# Reading a minibinder interface on a YdhG-like protein

The target is a YdhG-like domain-containing protein from Roseivirga, and the sequence shown may be just one domain of it.

Target sequence: MGKMKSYNTVEEYFADQSSEVLNKLQQLRQCILEAAPHAEEKINYGIPCYALIENGKRDQQVMMAGYKNHISFYPFPTAIDAFKEELAPYTTGKGTVQFKIEEKLPLDLIKQIVIFRVKELNSTP

Starting minibinder, 69 residues: DVVVEERMNDALADGKDSQLYQAALTYGRENAPKGVSEAELKRRVSHYVRLIIKGKMTARQYMRRIKLN

The predicted pose of the binder on its target:
Amino acid sequence: MGKMKSYNTVEEYFADQSSEVLNKLQQLRQCILEAAPHAEEKINYGIPCYALIENGKRDQQVMMAGYKNHISFYPFPTAIDAFKEELAPYTTGKGTVQFKIEEKLPLDLIKQIVIFRVKELNSTP
Amino acid sequence: DVVVEERMNDALADGKDSQLYQAALTYGRENAPKGVSEAELKRRVSHYVRLIIKGKMTARQYMRRIKLN
């Protein structure tokens, strides 16, 4: 019952994605790891998660997920607020931005968002 | 919490019932009261996730309710 199983690793999660979704998730993953090369990659809430500081809890993480018609990037509310003008072309929630599968990812913007989160977390006591 | 709520809502909107359950269970493991066994937690989460799928409970309501006895 593959559709009802949990994933233990990001590799397992990726293996269950369509090729189009996987391609976009791999691009997003590359942006995260370029901006935060020491991030701890794991599964949290059933999706790929990146702890931006050692043993980072969920407000110290960024996450991503693949869906039928989009991928979601969950960089946390402070990042959505800080980049709201640059994110205006995209669908956003309070801590989420969505990217349509058929459109190019804004790779430089994504990297800037992750850099912002890393800097925020390293300057907070 | 808002990121978890939004992750659950994404899974719900995409029709990914097993992913919704896994996200909710992860939240429940972190937030349920002390003394709730894993078996009891899974039973509660399954119940609440069914209500969410039926439109009778929101993800936010679940997140508040699972913290209570």

The site spans a strand surface around the target's I47, S72 and Y74, neighbouring loops bearing Y45, R58, Y67 and K94, and its N-terminal stretch. The binder meets it mainly with helices 1 and 2. All structures and binding effects here are computed, and experiments would be needed to confirm them.

## 1. E6R and N31D

E6R with N31D is a probable large impairment. The binder's E6, in helix 1, hydrogen-bonds to the backbone of target K94, G95 and T96, while its N31, in helix 2, only grazes target R58. The variant cannot be placed reliably. Arginine plausibly fails to replace an acceptor of backbone hydrogen bonds, though the two mutations are not separated. Neither is kept.

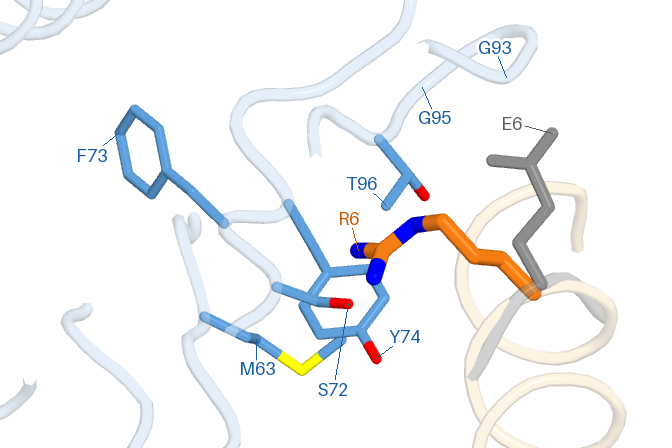
E6R, overlaid on the earlier pose near target Y74, G95 and T96, with the old side chain gray, the new one orange and target residues blue. Dashes in these pictures mark polar contacts in a single prediction; the discussion ignores those that don't recur across predictions.

## 2. D14W

Next comes D14W, predicted to bind far more loosely than the best design so far. Aspartate here in helix 1 rests against target Y67 and K68 and hydrogen-bonds to the K68 backbone. With tryptophan, no dependable pose emerges, perhaps because this loop needs a small hydrogen-bond acceptor. D14 stays.

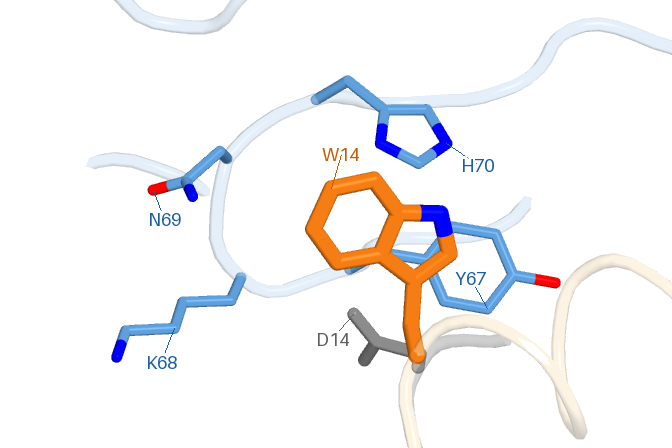
D14W beside target Y67, K68, N69 and H70.

## 3. D14R and E30A

With D14R and E30A, predicted binding suffers badly. Arginine brings positive charge toward target K68, while alanine in helix 2 gives up the binder's hydrogen bond to target Y45 and salt bridge to R58. Either could explain why the placement becomes uncertain, and both are dropped.

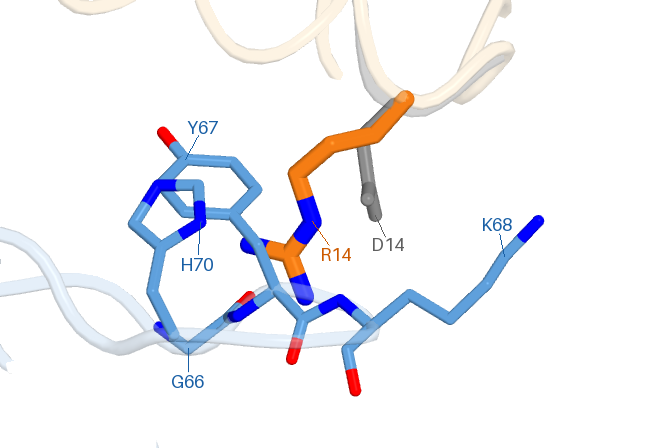
D14R, overlaid on the earlier pose near target Y67, K68 and H70.

## 4. E30K

E30K presumably makes the binder far inferior to the best design so far. Lysine finds no lasting contact, and the binder sits differently. Reversing the charge beside target R58 and losing the bond to Y45 are likely causes, so glutamate remains.

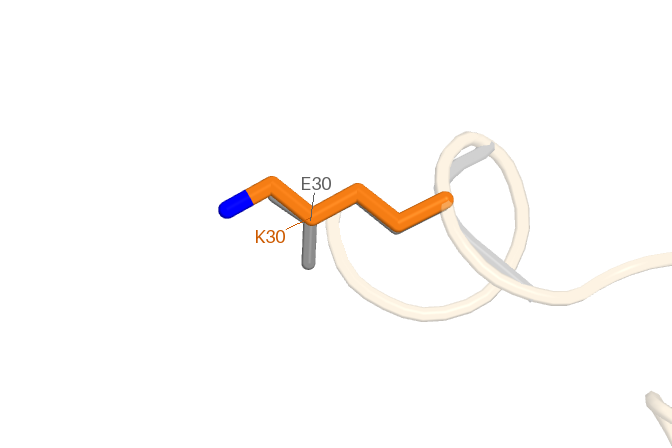
E30K, with the old binder overlaid on the new pose and no target residue near enough to draw.

## 5. S18D

S18D seems to enhance predicted affinity. Serine, at the start of helix 2, touches target M4 and hydrogen-bonds to the K3 backbone. Aspartate keeps M4, lies against K5 and bonds to the K5 backbone instead. Negative charge plausibly suits this lysine-rich stretch, and S18D is carried forward.

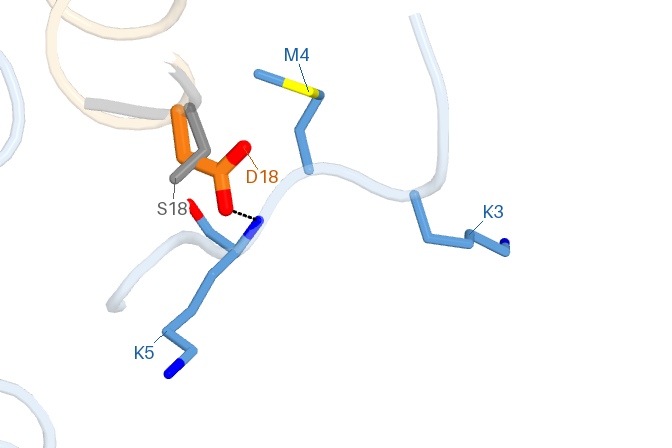
S18D beside target K3, M4 and K5.

## 6. Q19P

Q19P is a probable severe impairment. This helix 2 glutamine only brushes target Y7, G46 and I47, yet proline leaves the binder without a credible pose. Such light contacts explain little; proline may instead disturb the local backbone. Q19 is retained.

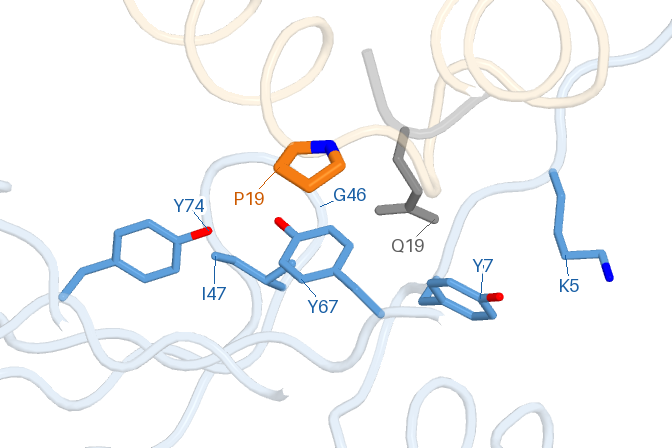
Q19P, overlaid on the earlier pose near target Y7, G46, I47 and Y67.

## 7. V49I

The V49I variant is expected to bind about as tightly as the best design so far. Valine in helix 3 touches target M1, whereas isoleucine makes no persistent contact. This peripheral interaction apparently matters little, and the mutation is not adopted.

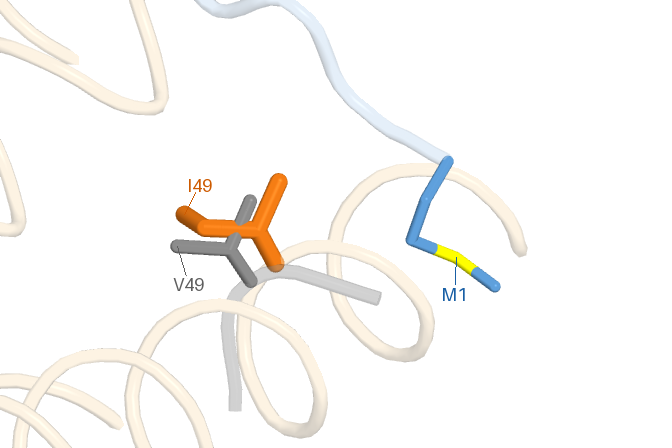
V49I near target M1.

## 8. A23D

Under A23D, modelled binding suffers. Both side chains lie against target Y45 from helix 2, but a carboxylate is probably a poorer fit there than a small methyl group. Helix 1 also rearranges its contacts: the binder's V3 trades target F76 for P77, V2 and V4 each lose a partner, and R7 gains Y45 and M63. Alanine stays.

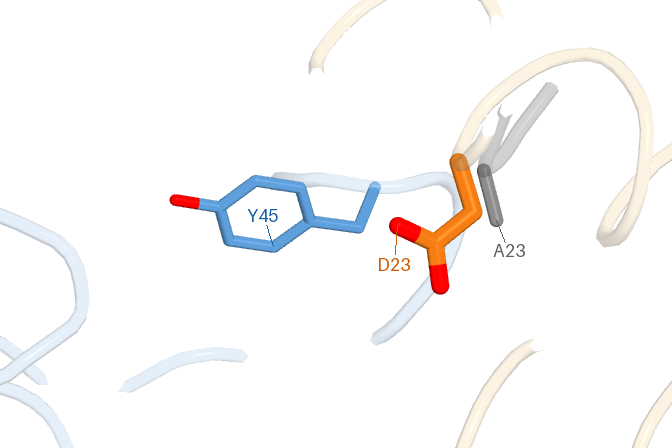
A23D beside target Y45.

## 9. M8L

M8L presumably makes the binder superior to the best design so far. Neither side chain at this helix 1 position touches the target consistently, and the binder's D14 and K16 lose packing against target K68 and Y67, respectively. The contacts do not explain the gain, though leucine might settle the binder's own fold. M8L joins S18D.

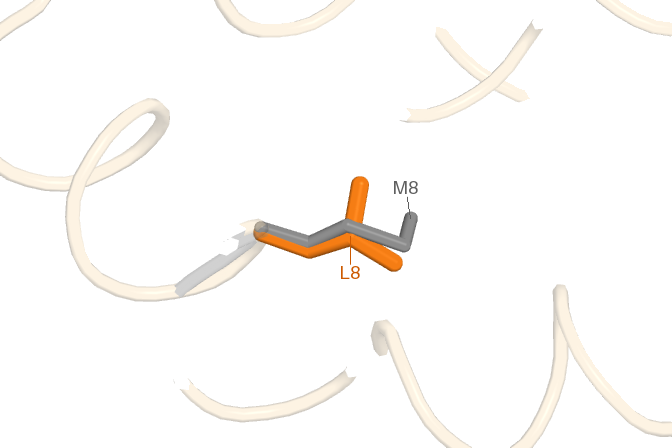
M8L, with no target residue near enough to draw.

## 10. E6G and Y21V

E6G with Y21V seems to diminish predicted affinity sharply. Glycine removes the side chain that grips the target's K94–T96 loop and favors helices poorly. Valine replaces a helix 2 ring that rests on target M4. No trustworthy pose remains, and this pair alone cannot apportion the loss. Both are discarded.

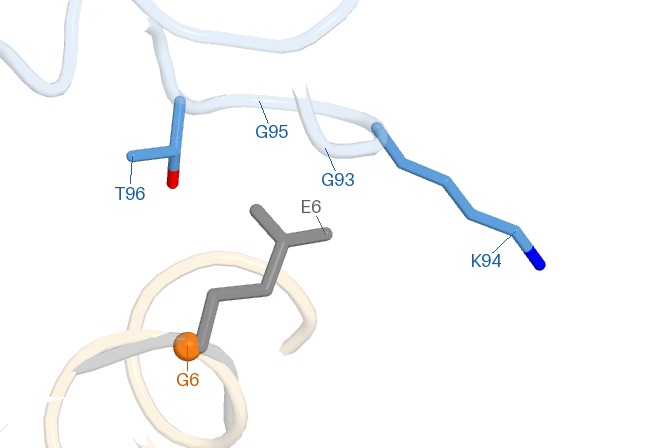
E6G, overlaid on the earlier pose near target G93, K94, G95 and T96.

## 11. V3Y

V3Y is a probable major impairment. Valine in helix 1 nestles against target Y74 and F76, while tyrosine reaches toward R58 and M63 instead. The binder's V2 loses target P77, and its E6 loses the bond to the T96 backbone. The ring seems too large for valine's place, so V3 remains.

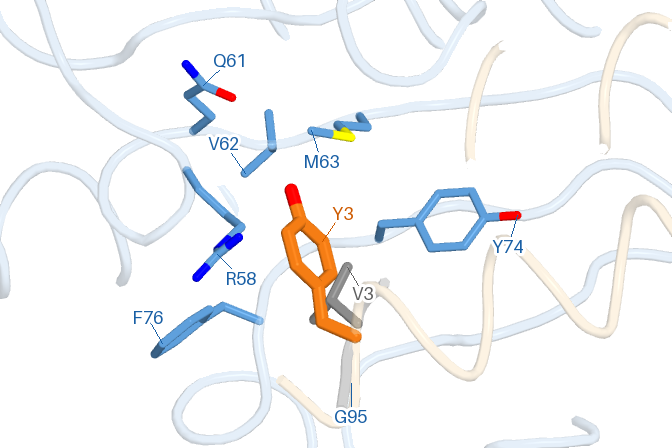
V3Y among target R58, M63, Y74 and F76.

## 12. Y27F

Y27F gives a binder predicted to be about as tight as the best design so far. Tyrosine in helix 2 only skims target Y45, and phenylalanine sits against it more fully. The hydroxyl appears dispensable, but the extra packing brings no clear benefit. Y27 stays.

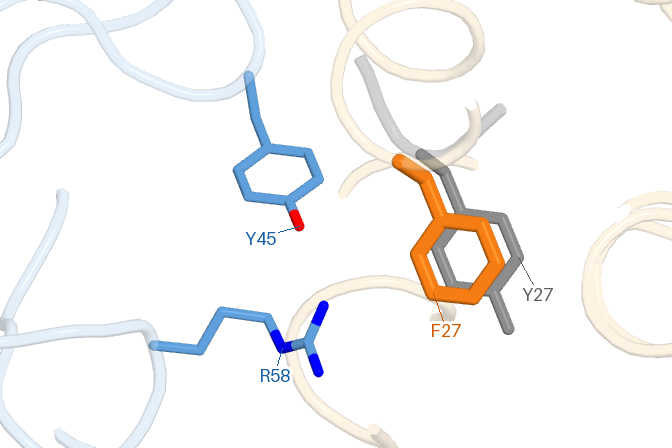
Y27F near target Y45 and R58.

## 13. Y21V

With Y21V alone, computed binding suffers greatly. The contact with target M4 disappears and the binder adopts another pose. Tyrosine's reach, or its support of helix 2, probably matters, and it is kept. This mutation could account for step 10 by itself, leaving the cost of E6G unknown.

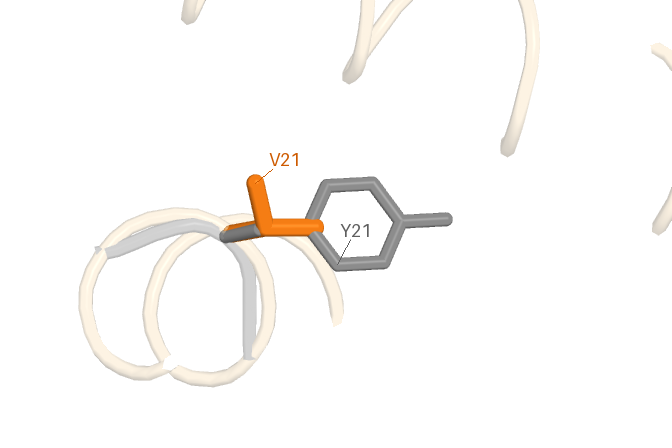
Y21V, with the old binder overlaid on the new pose and no target residue near enough to draw.

## 14. E30F

E30F presumably leaves the binder well below the best design so far. Phenylalanine cannot supply glutamate's hydrogen bond to target Y45 and finds no stable partner. The binder's V4 also loses target R58, and its D18 loses packing with K5. As in step 4, the acidic group appears important, and E30 is retained.

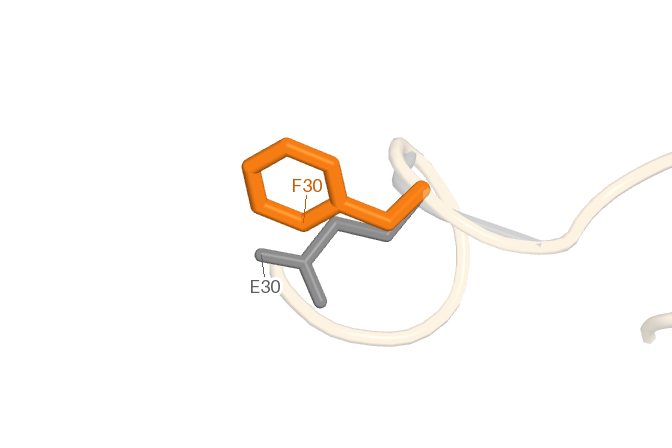
E30F, with the old binder overlaid on the new pose and no target residue near enough to draw.

## 15. R7I and D10E

Together, R7I and D10E seem to enhance predicted affinity. Both lie in helix 1. Isoleucine gives up arginine's hydrogen bonds to target Y67 and the Y45 backbone, but keeps I47 and Y74 and adds M63, a largely nonpolar setting. Glutamate preserves aspartate's bonds to target S72 and Y74, and its longer chain also reaches H70 and Q98.

Elsewhere, the binder's D14 and K16 regain their packing and Q19 settles against target I47, although V2 loses P77. Neither mutation can be credited alone, and both are carried forward.

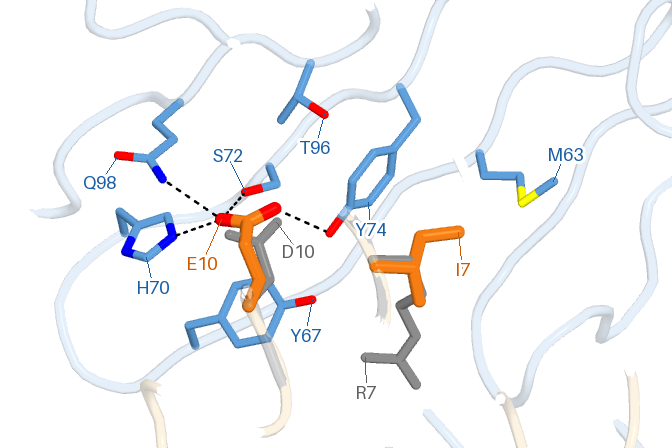
R7I and D10E among target M63, Y67, H70, S72, Y74 and Q98.

## 16. A23L

A23L is a probable impairment. Leucine still meets target Y45, but the binder's V3 loses target F76, as it does with A23D. Since both charged and nonpolar replacements fare worse, limited room is a reasonable inference. Alanine is kept.

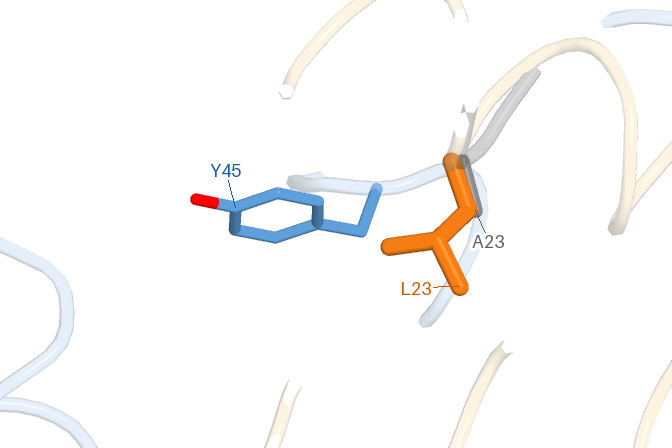
A23L beside target Y45.

## The best design

The best design comes from step 15 and carries R7I, M8L, D10E and S18D. It is predicted to bind far better than the starting design, with a confidently modelled interface.

Final sequence: DVVVEEILNEALADGKDDQLYQAALTYGRENAPKGVSEAELKRRVSHYVRLIIKGKMTARQYMRRIKLN

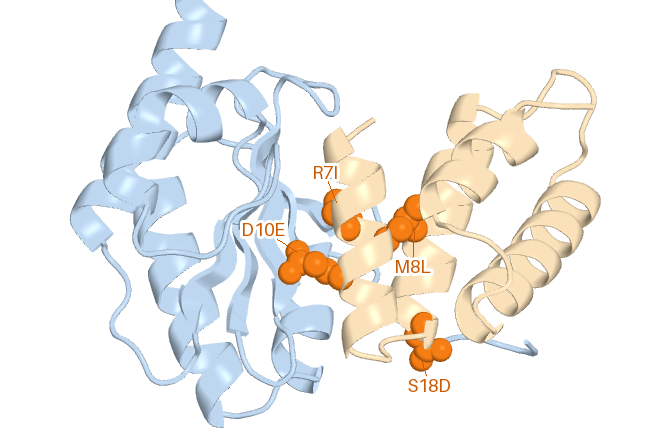
The final complex, with the target pale blue, the binder pale orange and side chains that differ from the start as orange spheres.

## What this target wants

In binder helix 1, the predictions favor a compact nonpolar V3 against target Y74 and F76. They also favor, as a pair, nonpolar I7 on the target's I47, M63 and Y74, and E10 reaching its H70, S72, Y74 and Q98. Acidic E6 and D14 bond to target loop backbones and are worth preserving, although E6 is only ever changed alongside another residue. Leucine is preferred at binder position 8 for reasons the contacts leave open.

In helix 2, the predictions favor acidic D18 and aromatic Y21 against the target's N-terminal stretch, with small A23 and hydrogen-bonding E30 at target Y45. Binder positions 27 and 49 tolerate the conservative swaps tried. The changes to avoid are added bulk at binder positions 3, 14 and 23, proline at 19, valine at 21, and loss of the acid at 30.